Side-chain swaps in a minibinder against a LURP-one-related family protein

The target, a LURP-one-related family protein or possibly one domain of it, had the sequence: MASTLYFKDNFFNSGKTDILSENQEVLGEVDLRSSFGSGLDIYNANGDLMYTGTFPMLSGKWNITNANDEEVGRVRSRLAFFAKKFEYEAYDRGIYEIKSEIFSTQYEMFDEEGTLAASFQRVSGWFSADAYCLENHSTILDSYELVAVVMGMHEIQKRQRSSSNG

The starting design, a minibinder of 89 residues, had the sequence: NNPFSRFSPEELEILLRKAARVERFRERLREAEAAGGESSEQEVARARRFLQNQRERLRRYIRRSLERHGLPSDDETISEAAAMALELV

Predicted structure:
């Protein structure tokens, strides 16, 4: 069964943002400045730490660890012609390909069989405003884990823009 | 009297991250209490709930790490170690 999470339009530029239900109930939060050093933390509504995303030293890959400080996967960018492409390596849970149009903030994630596992897209008219919507179609990947993946793609892109523009 | 003297660099990094989360929510709680008002009551409750959760996680990590190293891991020792970790962040 799909899990659908909503985020306000300022999701990428906020130091803290709520993870919301379709009815604006708080299901958790992303804290972009709660980790020691560079990274972010993802909490459920009860304040349980669910995942942490960080860049390890000397790495261009975004590592995701669970609440027990165990690595569960990593995000990397991939070179692609006319598109943006990322890979989520969830270790023994498989490798997921993430695609978008080159100037889009909307993404689709596919499992190794090519089946849609998740999507992240901008929606309009949600409580009279724009928002982002994360749909989880996977029975293997956790919805909070996918939030860390989406934020990781954004953080990789920020690094690439900073390095390229100097 | 350094309870962390046997901790690896990796263990120390994890410890400091957990301590930093506790301190972050202590600060959020203080800010919410100072702001006042009805919306601050909801934020106070949320910050208090999150703070308690992070304190428990810090304590569990310290207990398991002390046990891993064969060191005393009674509640008083854990509380003293947690207080020391919070002074470092």
């Amino acid at each position: 069964m799909a899990s659908t999470l909503y985020f306000k339009d300022n999701f990428f530029n906020s130091g803290k943002t709520d993870i919301l239900s379709e009815n604006q109930e708080v299901l958790g939060e992303v804290d972009l400045r709660s980790s020691f050093g560079s990274g972010l933390d993802i909490y459920n509504a009860n304040g349980d730490l669910m995942y942490t995303g960080t860049f390890p030293m000397l790495s261009g890959k975004w590592n995701i660890t669970n609440a027990n400080d165990e690595e569960v996967g990593r995000v990397r960018s991939r070179l692609a012609f006319f598109a943006k492409k990322f890979e989520y390596e969830a270790y023994d849970r498989g490798i997921y390909e993430i695609k978008s149009e080159i100037f889009s903030t909307q993404y689709e994630m596919f499992d190794e069989e090519g089946t849609l596992a998740a999507s992240f897209q901008r929606v309009s008219g949600w409580f009279s405003a724009d928002a982002y919507c994360l749909e989880n179609h996977s029975t293997i990947l956790d919805s909070y884990e996918l939030v860390a993946v989406v934020m990781g793609m954004h953080e990789i892109q920020k690094r690439q823009r900073s390095s390229s523009n100097g | 009297n350094n309870p962390f003297s046997r901790f690896s660099p990796e263990e120390l990094e994890i410890l400091l991250r957990k301590a930093a989360r506790v301190e972050r929510f202590r600060e959020r709680l203080r800010e919410a209490e100072a702001a006042g008002g009805e919306s601050s009551e909801q934020e106070v409750a949320r910050a208090r709930r999150f703070l308690q959760n992070q304190r428990e996680r810090l304590r569990r990590y310290i207990r398991r790490s002390l046990e891993r190293h064969g060191l005393p891991s009674d509640d008083e020792t854990i509380s003293e170690a947690a207080a020391m970790a919070l002074e470092l962040v």

The site on the target combined strands and loops. The strands supplied charged residues, including Lys16, Asp18, Glu29, Asp31 and Asp41, along with Tyr43 and Thr52. The loops supplied Arg33, Ser34 and Phe36, the stretch from Ala45 to Leu49, and Ala67 to Asp69. The binder met this largely acidic surface with two arginine-rich helices. Its first helix reached target Phe36, Asp31, Asp41 and Asp69, while its second ran from target Asp18 and Glu29 along the Ala45 loop to Ala67.

Every structure and every effect on binding described here was a computational prediction, not a measurement. Each step altered the best design so far, called the current lead, and all swaps were in the binder.

Step 1. The binder with Arg24→Tyr was predicted to bind far more avidly than the starting design. In the first helix, Arg24 had formed a salt bridge with target Asp31 and rested against target Arg33 and Ser34. Tyrosine replaced the salt bridge with a hydrogen bond and packed against all three residues, while binder Arg21 gained contact with Ser34. A neutral ring with a hydroxyl plausibly suited this spot because it could engage the aspartate without placing a positive charge beside Arg33. The variant became the current lead.

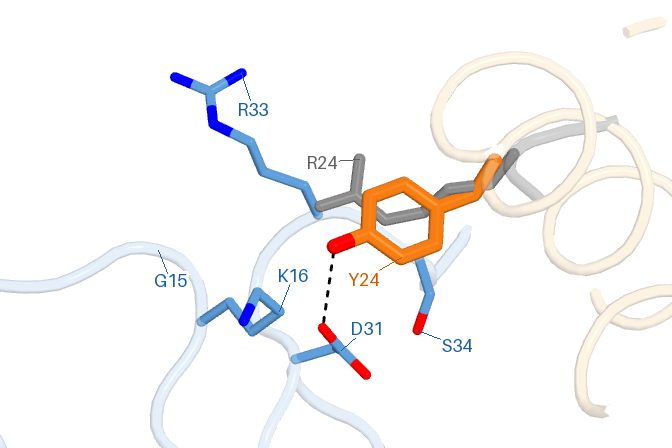
Arg24→Tyr near target Asp31, Arg33 and Ser34, with the old side chain in gray, the new one in orange and target residues in blue. Dashes in these pictures mark polar contacts in a single prediction; the text follows the consensus of the predictions, so the two can differ.

Step 2. For the Arg49→Ile variant, the expected binding was much weaker than the current lead's. From the second helix, Arg49 had donated a hydrogen bond to the backbone of target Ala45 and lain against target Asn46. Isoleucine, short and without a donor, only grazed Asn46. Binder Phe50 also lost its contacts with both residues, and although binder Arg57 gained target Leu49, binder Arg21 lost Ser34. The arginine had probably helped hold the helix against this loop, and it was retained.

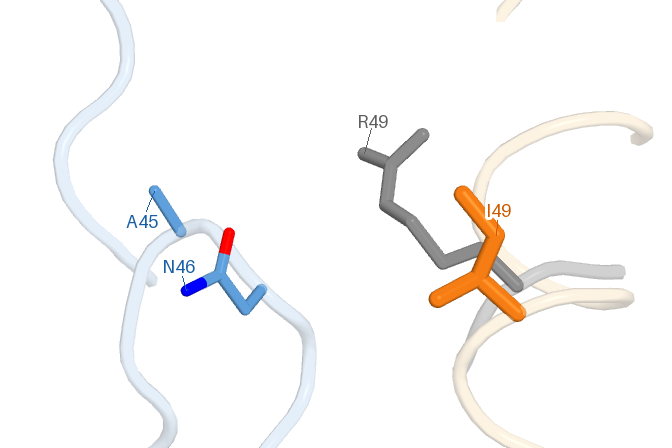
Arg49→Ile beside target Ala45 and Asn46.

Step 3. Arg17→Phe greatly weakened predicted binding. In the current lead, this first-helix arginine had made hydrogen bonds to target Ser35 and the backbone of target Phe36. The variant could not be placed on the target with confidence, so its contacts were unknown. A phenyl ring might have seemed a natural neighbour for Phe36, but it could make neither hydrogen bond and carried no charge. The swap was dropped.

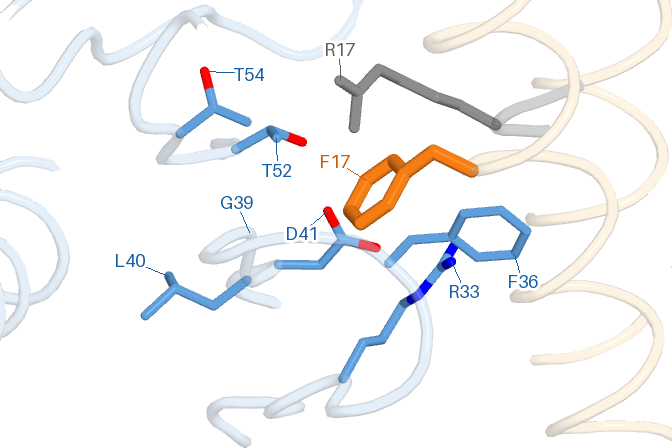
Arg17→Phe with surrounding target residues, including Arg33, Phe36, Asp41 and Thr52.

Step 4. Following Ala20→Thr and Arg28→Gln, the modelled complex was far less stable. Both positions lay in the first helix, where Ala20 had touched target Phe36 and Arg28 had formed salt bridges with target Glu29 and Asp31, despite lying against the like-charged target Lys16. No reliable binding arrangement emerged for the variant. Glutamine removed the possible repulsion but also the salt bridges, and threonine's branched side chain generally suits a helix less well than alanine. Either could have been responsible, and neither was kept.

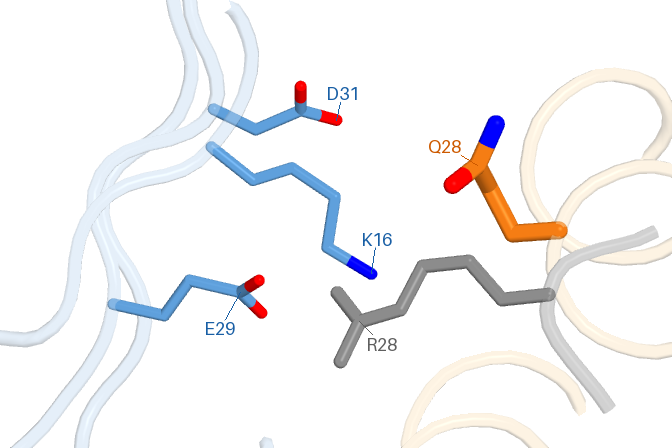
Arg28→Gln among target Lys16, Glu29 and Asp31.

Step 5. Val89→Ile, set against the current lead, came out roughly tied in predicted binding. The valine, in a loop at the binder's very end, had only brushed target Phe36, and isoleucine made no lasting contact. Binder Phe50 lost its contact with target Ala45 at no evident cost. A conservative swap on the fringe of the interface apparently had little to offer, and valine stayed.

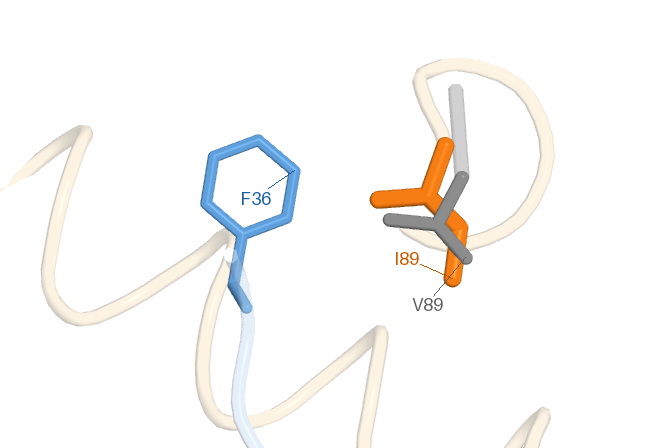
Val89→Ile with target Phe36.

Step 6. The binder with Ala20→Leu was expected to bind less avidly than the current lead. Leucine packed against target Phe36 just as alanine had, so the larger hydrophobic group found no new partner. Elsewhere, binder Arg21 lost target Ser34 and binder Phe50 lost target Ala45, while binder Arg57 gained target Leu49. These shifts suggested a small change in how the helices sat, but did not clearly explain the decline. Alanine was retained.

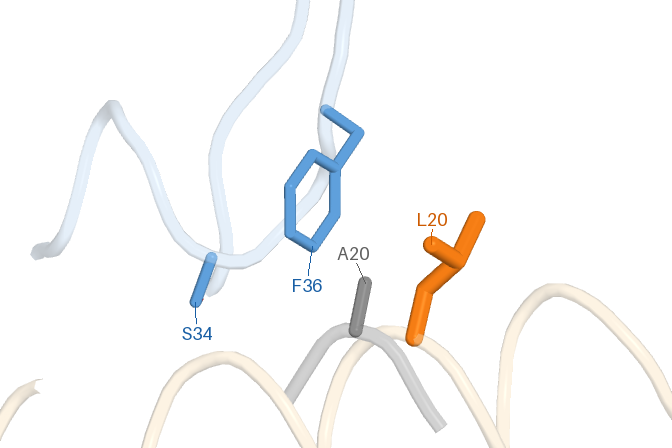
Ala20→Leu beside target Ser34 and Phe36.

Step 7. With Arg21→Ser and Arg46→Lys together, predicted binding fell far below the current lead's. Arg21, in the first helix, had formed a salt bridge with target Asp41, donated a hydrogen bond to Thr52 and packed against Ser34 and Leu49. Arg46, in the second, had paired with target Asp18 and Glu29. The variant's position on the target was uncertain. Serine lacked the reach and charge to replace Arg21, while lysine kept a charge but lost the broad guanidinium group that can span two carboxylates. The effects could not be separated, and both arginines stayed.

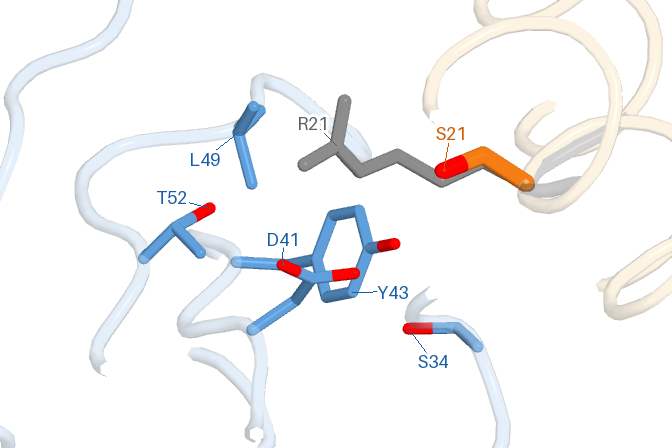
Arg21→Ser near target Asp41, Leu49 and Thr52, with the variant superposed on the earlier design's pose.

Step 8. Ile14→Lys with Asn53→Ala greatly strengthened predicted binding. In the first helix, lysine lay against target Asp69 as isoleucine had, bringing a complementary charge although no salt bridge appeared. In the second, alanine kept the contact with target Gly47 but gave up asparagine's hydrogen bonds to target Asp48 and the Asn46 backbone. Binder Arg57 gained a salt bridge with Asp69 and packing against target Leu49, while binder Arg21 lost Ser34 and binder Phe50 lost Ala45. Better charge matching could have helped, as could a small, helix-favouring residue opposite the loop, but neither swap was tried alone. Both passed into the current lead.

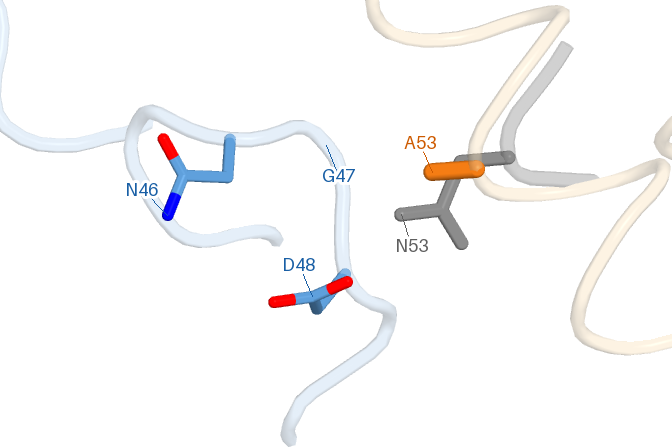
Asn53→Ala opposite target Asn46, Gly47 and Asp48.

Step 9. Following Arg57→Phe, the complex was predicted to be about equally stable. This second-helix arginine had packed against target Leu49, made a hydrogen bond to the Ala67 backbone and paired with Asp69. Phenylalanine lost both polar interactions but lay against Leu49 and Ala67. Ring packing on these nonpolar side chains seemed to make up for the loss and no more, so the current lead stood.

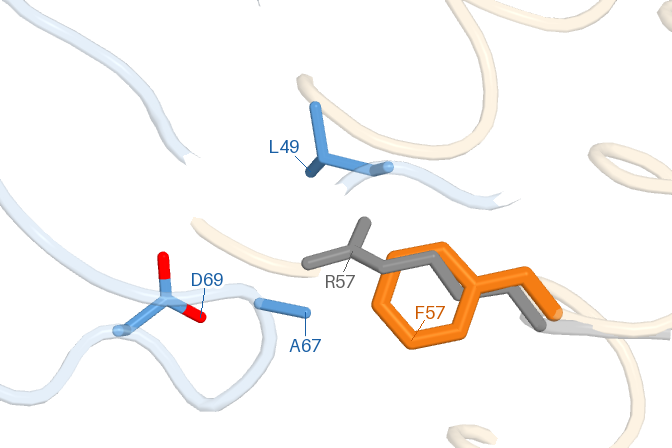
Arg57→Phe near target Leu49, Ala67 and Asp69.

Step 10. Between the current lead and a variant with Tyr24→Ser and Arg57→Trp, the predicted advantage lay heavily with the lead. Serine made no persistent contact where tyrosine had engaged target Asp31, Arg33 and Ser34. Tryptophan packed against target Leu49 and Ala67, without arginine's polar interactions. Binder Arg28 also lost its salt bridge to Asp31, and binder Arg49 its packing on target Asn46. Since phenylalanine had been tolerated at position 57 with the same contacts, losing the tyrosine was the likelier cause, though tryptophan's bulk could not be excluded. Both swaps were discarded.

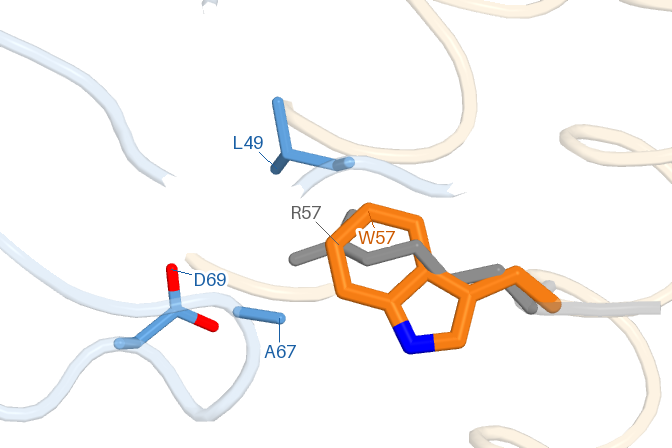
Arg57→Trp near target Leu49, Ala67 and Asp69.

Step 11. The binder with Arg17→Tyr was predicted to bind far less avidly than the current lead. By this stage Arg17 made only glancing contact with target Phe36, yet replacing it again left the binder without a dependable placement. That light contact did not explain so large an effect. Taken with step 3, the result suggested that the position needed arginine's charge or flexibility, or disfavoured a rigid ring, with or without a hydroxyl. Arginine stayed.

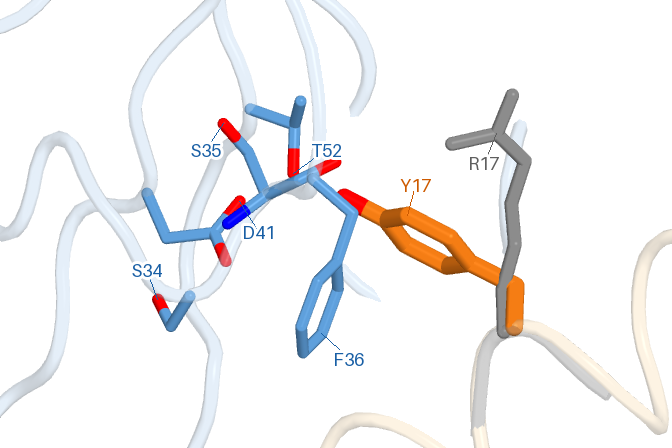
Arg17→Tyr near target Ser35, Phe36 and Asp41, with the variant superposed on the earlier design's pose.

Step 12. For the variant with Glu43→Phe and Phe50→Ser, the expected binding was much weaker than the current lead's. Both swaps were in the second helix. Glu43 had scarcely reached target Lys16, whereas Phe50 had nestled among target Glu29, Tyr43, Asn46 and Gly47. The variant yielded no trustworthy model of the complex. Shrinking the well-packed ring to serine was the more plausible cause, although the other swap might have contributed. Neither was carried forward.

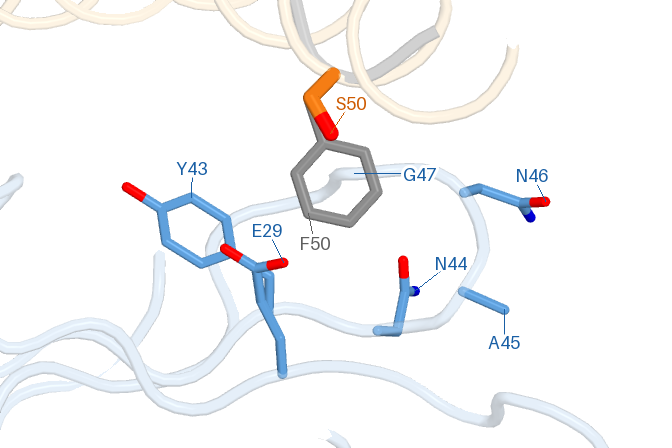
Phe50→Ser near target Glu29, Tyr43, Asn46 and Gly47, with the variant superposed on the earlier design's pose.

Step 13. Arg57→His strengthened predicted binding. Histidine gave up the salt bridge with target Asp69, but packed against target Leu49 and Ala67 while preserving the hydrogen bond to the Ala67 backbone. Binder Arg64 gained a hydrogen bond to target Asn68, and binder Arg21 gained packing against target Asp41. The compact polar ring appeared to combine the packing seen with phenylalanine and tryptophan with a backbone bond that neither had made. This variant became the current lead.

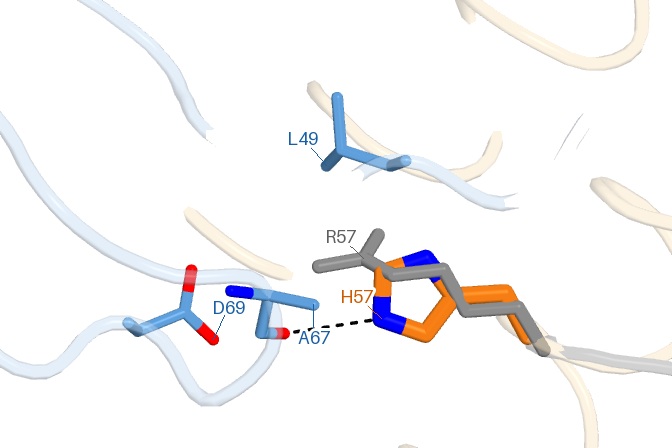
Arg57→His near target Leu49, Ala67 and Asp69.

Step 14. Following Phe25→Ile and Phe50→Asp, the modelled complex was far less stable. The two rings, one from each helix, had both lain against target Tyr43, and Phe50 had also touched target Glu29, Asn46 and Gly47. Where the variant would sit was unclear. Isoleucine offered no flat aromatic face, and aspartate would have brought a negative charge near Glu29 while removing the other ring. The loss could not be assigned to either swap, and both were rejected.

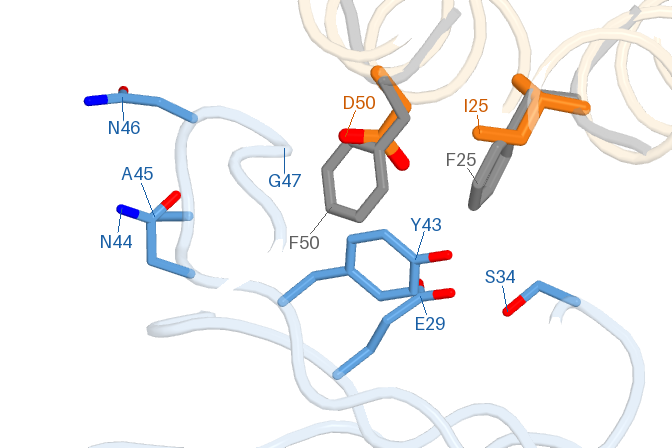
Phe25→Ile and Phe50→Asp around target Glu29, Tyr43 and Gly47, with the variant superposed on the earlier design's pose.

Step 15. Leu16→Phe against the current lead was about even in predicted binding. Leucine, in the first helix, had rested on target Phe36, whereas phenylalanine formed no consistent contact. The hydrogen bond from binder Arg64 to target Asn68 also disappeared, suggesting that neither interaction contributed much. Leucine was kept.

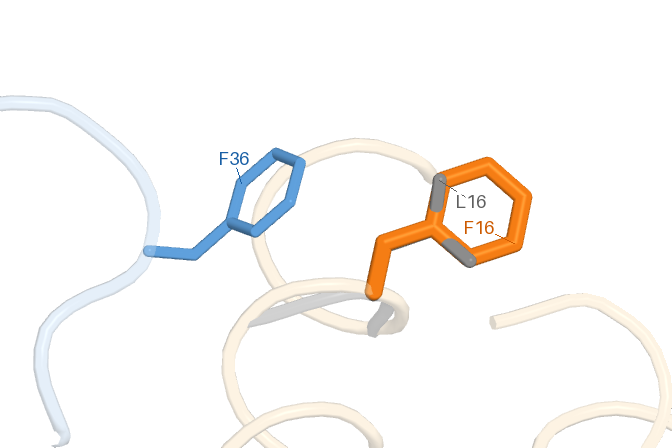
Leu16→Phe with target Phe36.

Step 16. The binder with Phe25→Val was expected to bind far less avidly than the current lead. Phe25 had packed against target Tyr43, and with valine there the binder could not be confidently positioned. This time binder Phe50 was intact, so replacing Phe25 was enough on its own. Valine, like isoleucine in step 14, branches close to the backbone and has no ring, so it probably covered Tyr43 poorly and may also have strained the helix. Phenylalanine stayed.

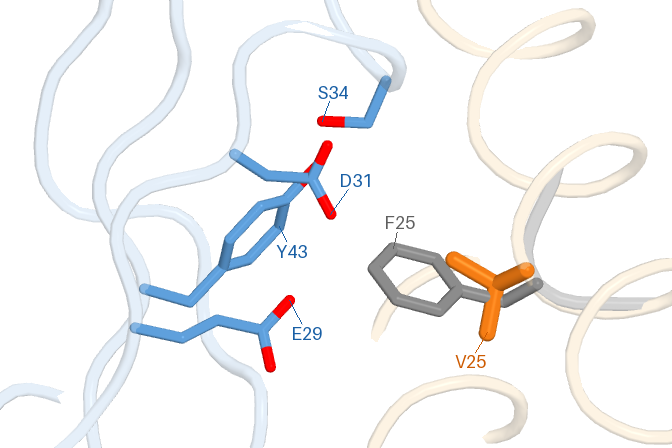
Phe25→Val near target Glu29, Asp31 and Tyr43, with the variant superposed on the earlier design's pose.

Step 17. For the Ala20→His variant, predicted binding was on par with the current lead's. Histidine kept alanine's contact with target Phe36 and added packing against Ser34 and a hydrogen bond to the Arg33 backbone. Binder Arg46 also no longer lay close to the like-charged target Lys16. The contacts did not explain why these apparent gains brought no benefit. They did show room for a larger residue, so size alone was unlikely to account for leucine's result in step 6. Alanine was retained.

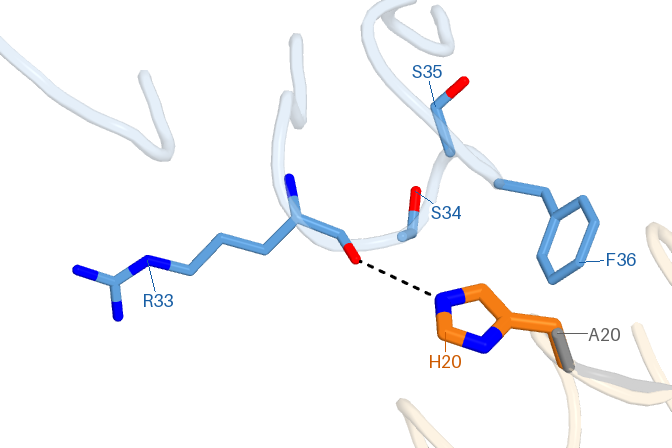
Ala20→His beside target Arg33, Ser34, Ser35 and Phe36.

The best design overall came from step 13 and carried Ile14→Lys, Arg24→Tyr, Asn53→Ala and Arg57→His. It was predicted to bind far more strongly than the starting design, through a confidently modelled interface. Its sequence was: NNPFSRFSPEELEKLLRKAARVEYFRERLREAEAAGGESSEQEVARARRFLQAQREHLRRYIRRSLERHGLPSDDETISEAAAMALELV

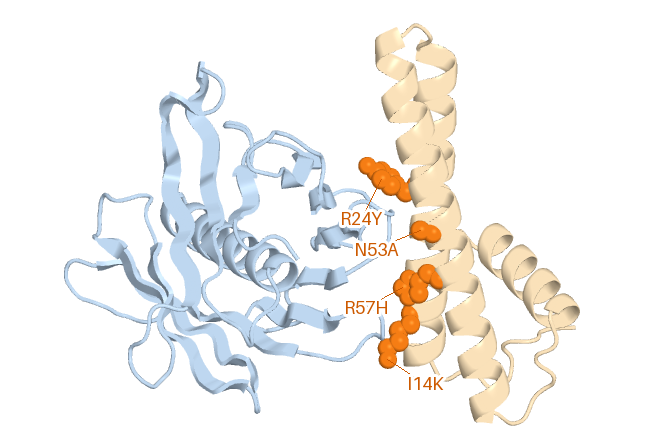
The whole final complex, with the target in pale blue, the binder in pale orange and side chains that differ from the start as orange spheres.

For this target, the predictions favoured aromatic packing surrounded by long, positively charged side chains. They favoured phenylalanine at binder position 25 against target Tyr43, and probably at 50, although that position was never changed alone. Where packing and hydrogen bonding were both available, polar rings did best: tyrosine at 24 for target Asp31, Arg33 and Ser34, and histidine at 57 for target Leu49 and Ala67. Each displaced an arginine that had formed a salt bridge. Lysine at 14, by target Asp69, and alanine at 53, by target Gly47, were favoured as a pair.

The predictions also favoured keeping arginine at binder position 17, by target Phe36, and at 49, by the Ala45 backbone. Evidence for arginine at 21, 28 and 46, facing target Asp41, Asp31, Glu29 and Asp18, rested on modelled salt bridges and paired swaps. Extra bulk near target Phe36, at binder positions 16, 20 or 89, brought no predicted gain. The changes to avoid were aromatic rings at 17, leucine at 20, isoleucine at 49, small branched residues at 25 and, with less certainty, short polar residues at 21, 24 and 50.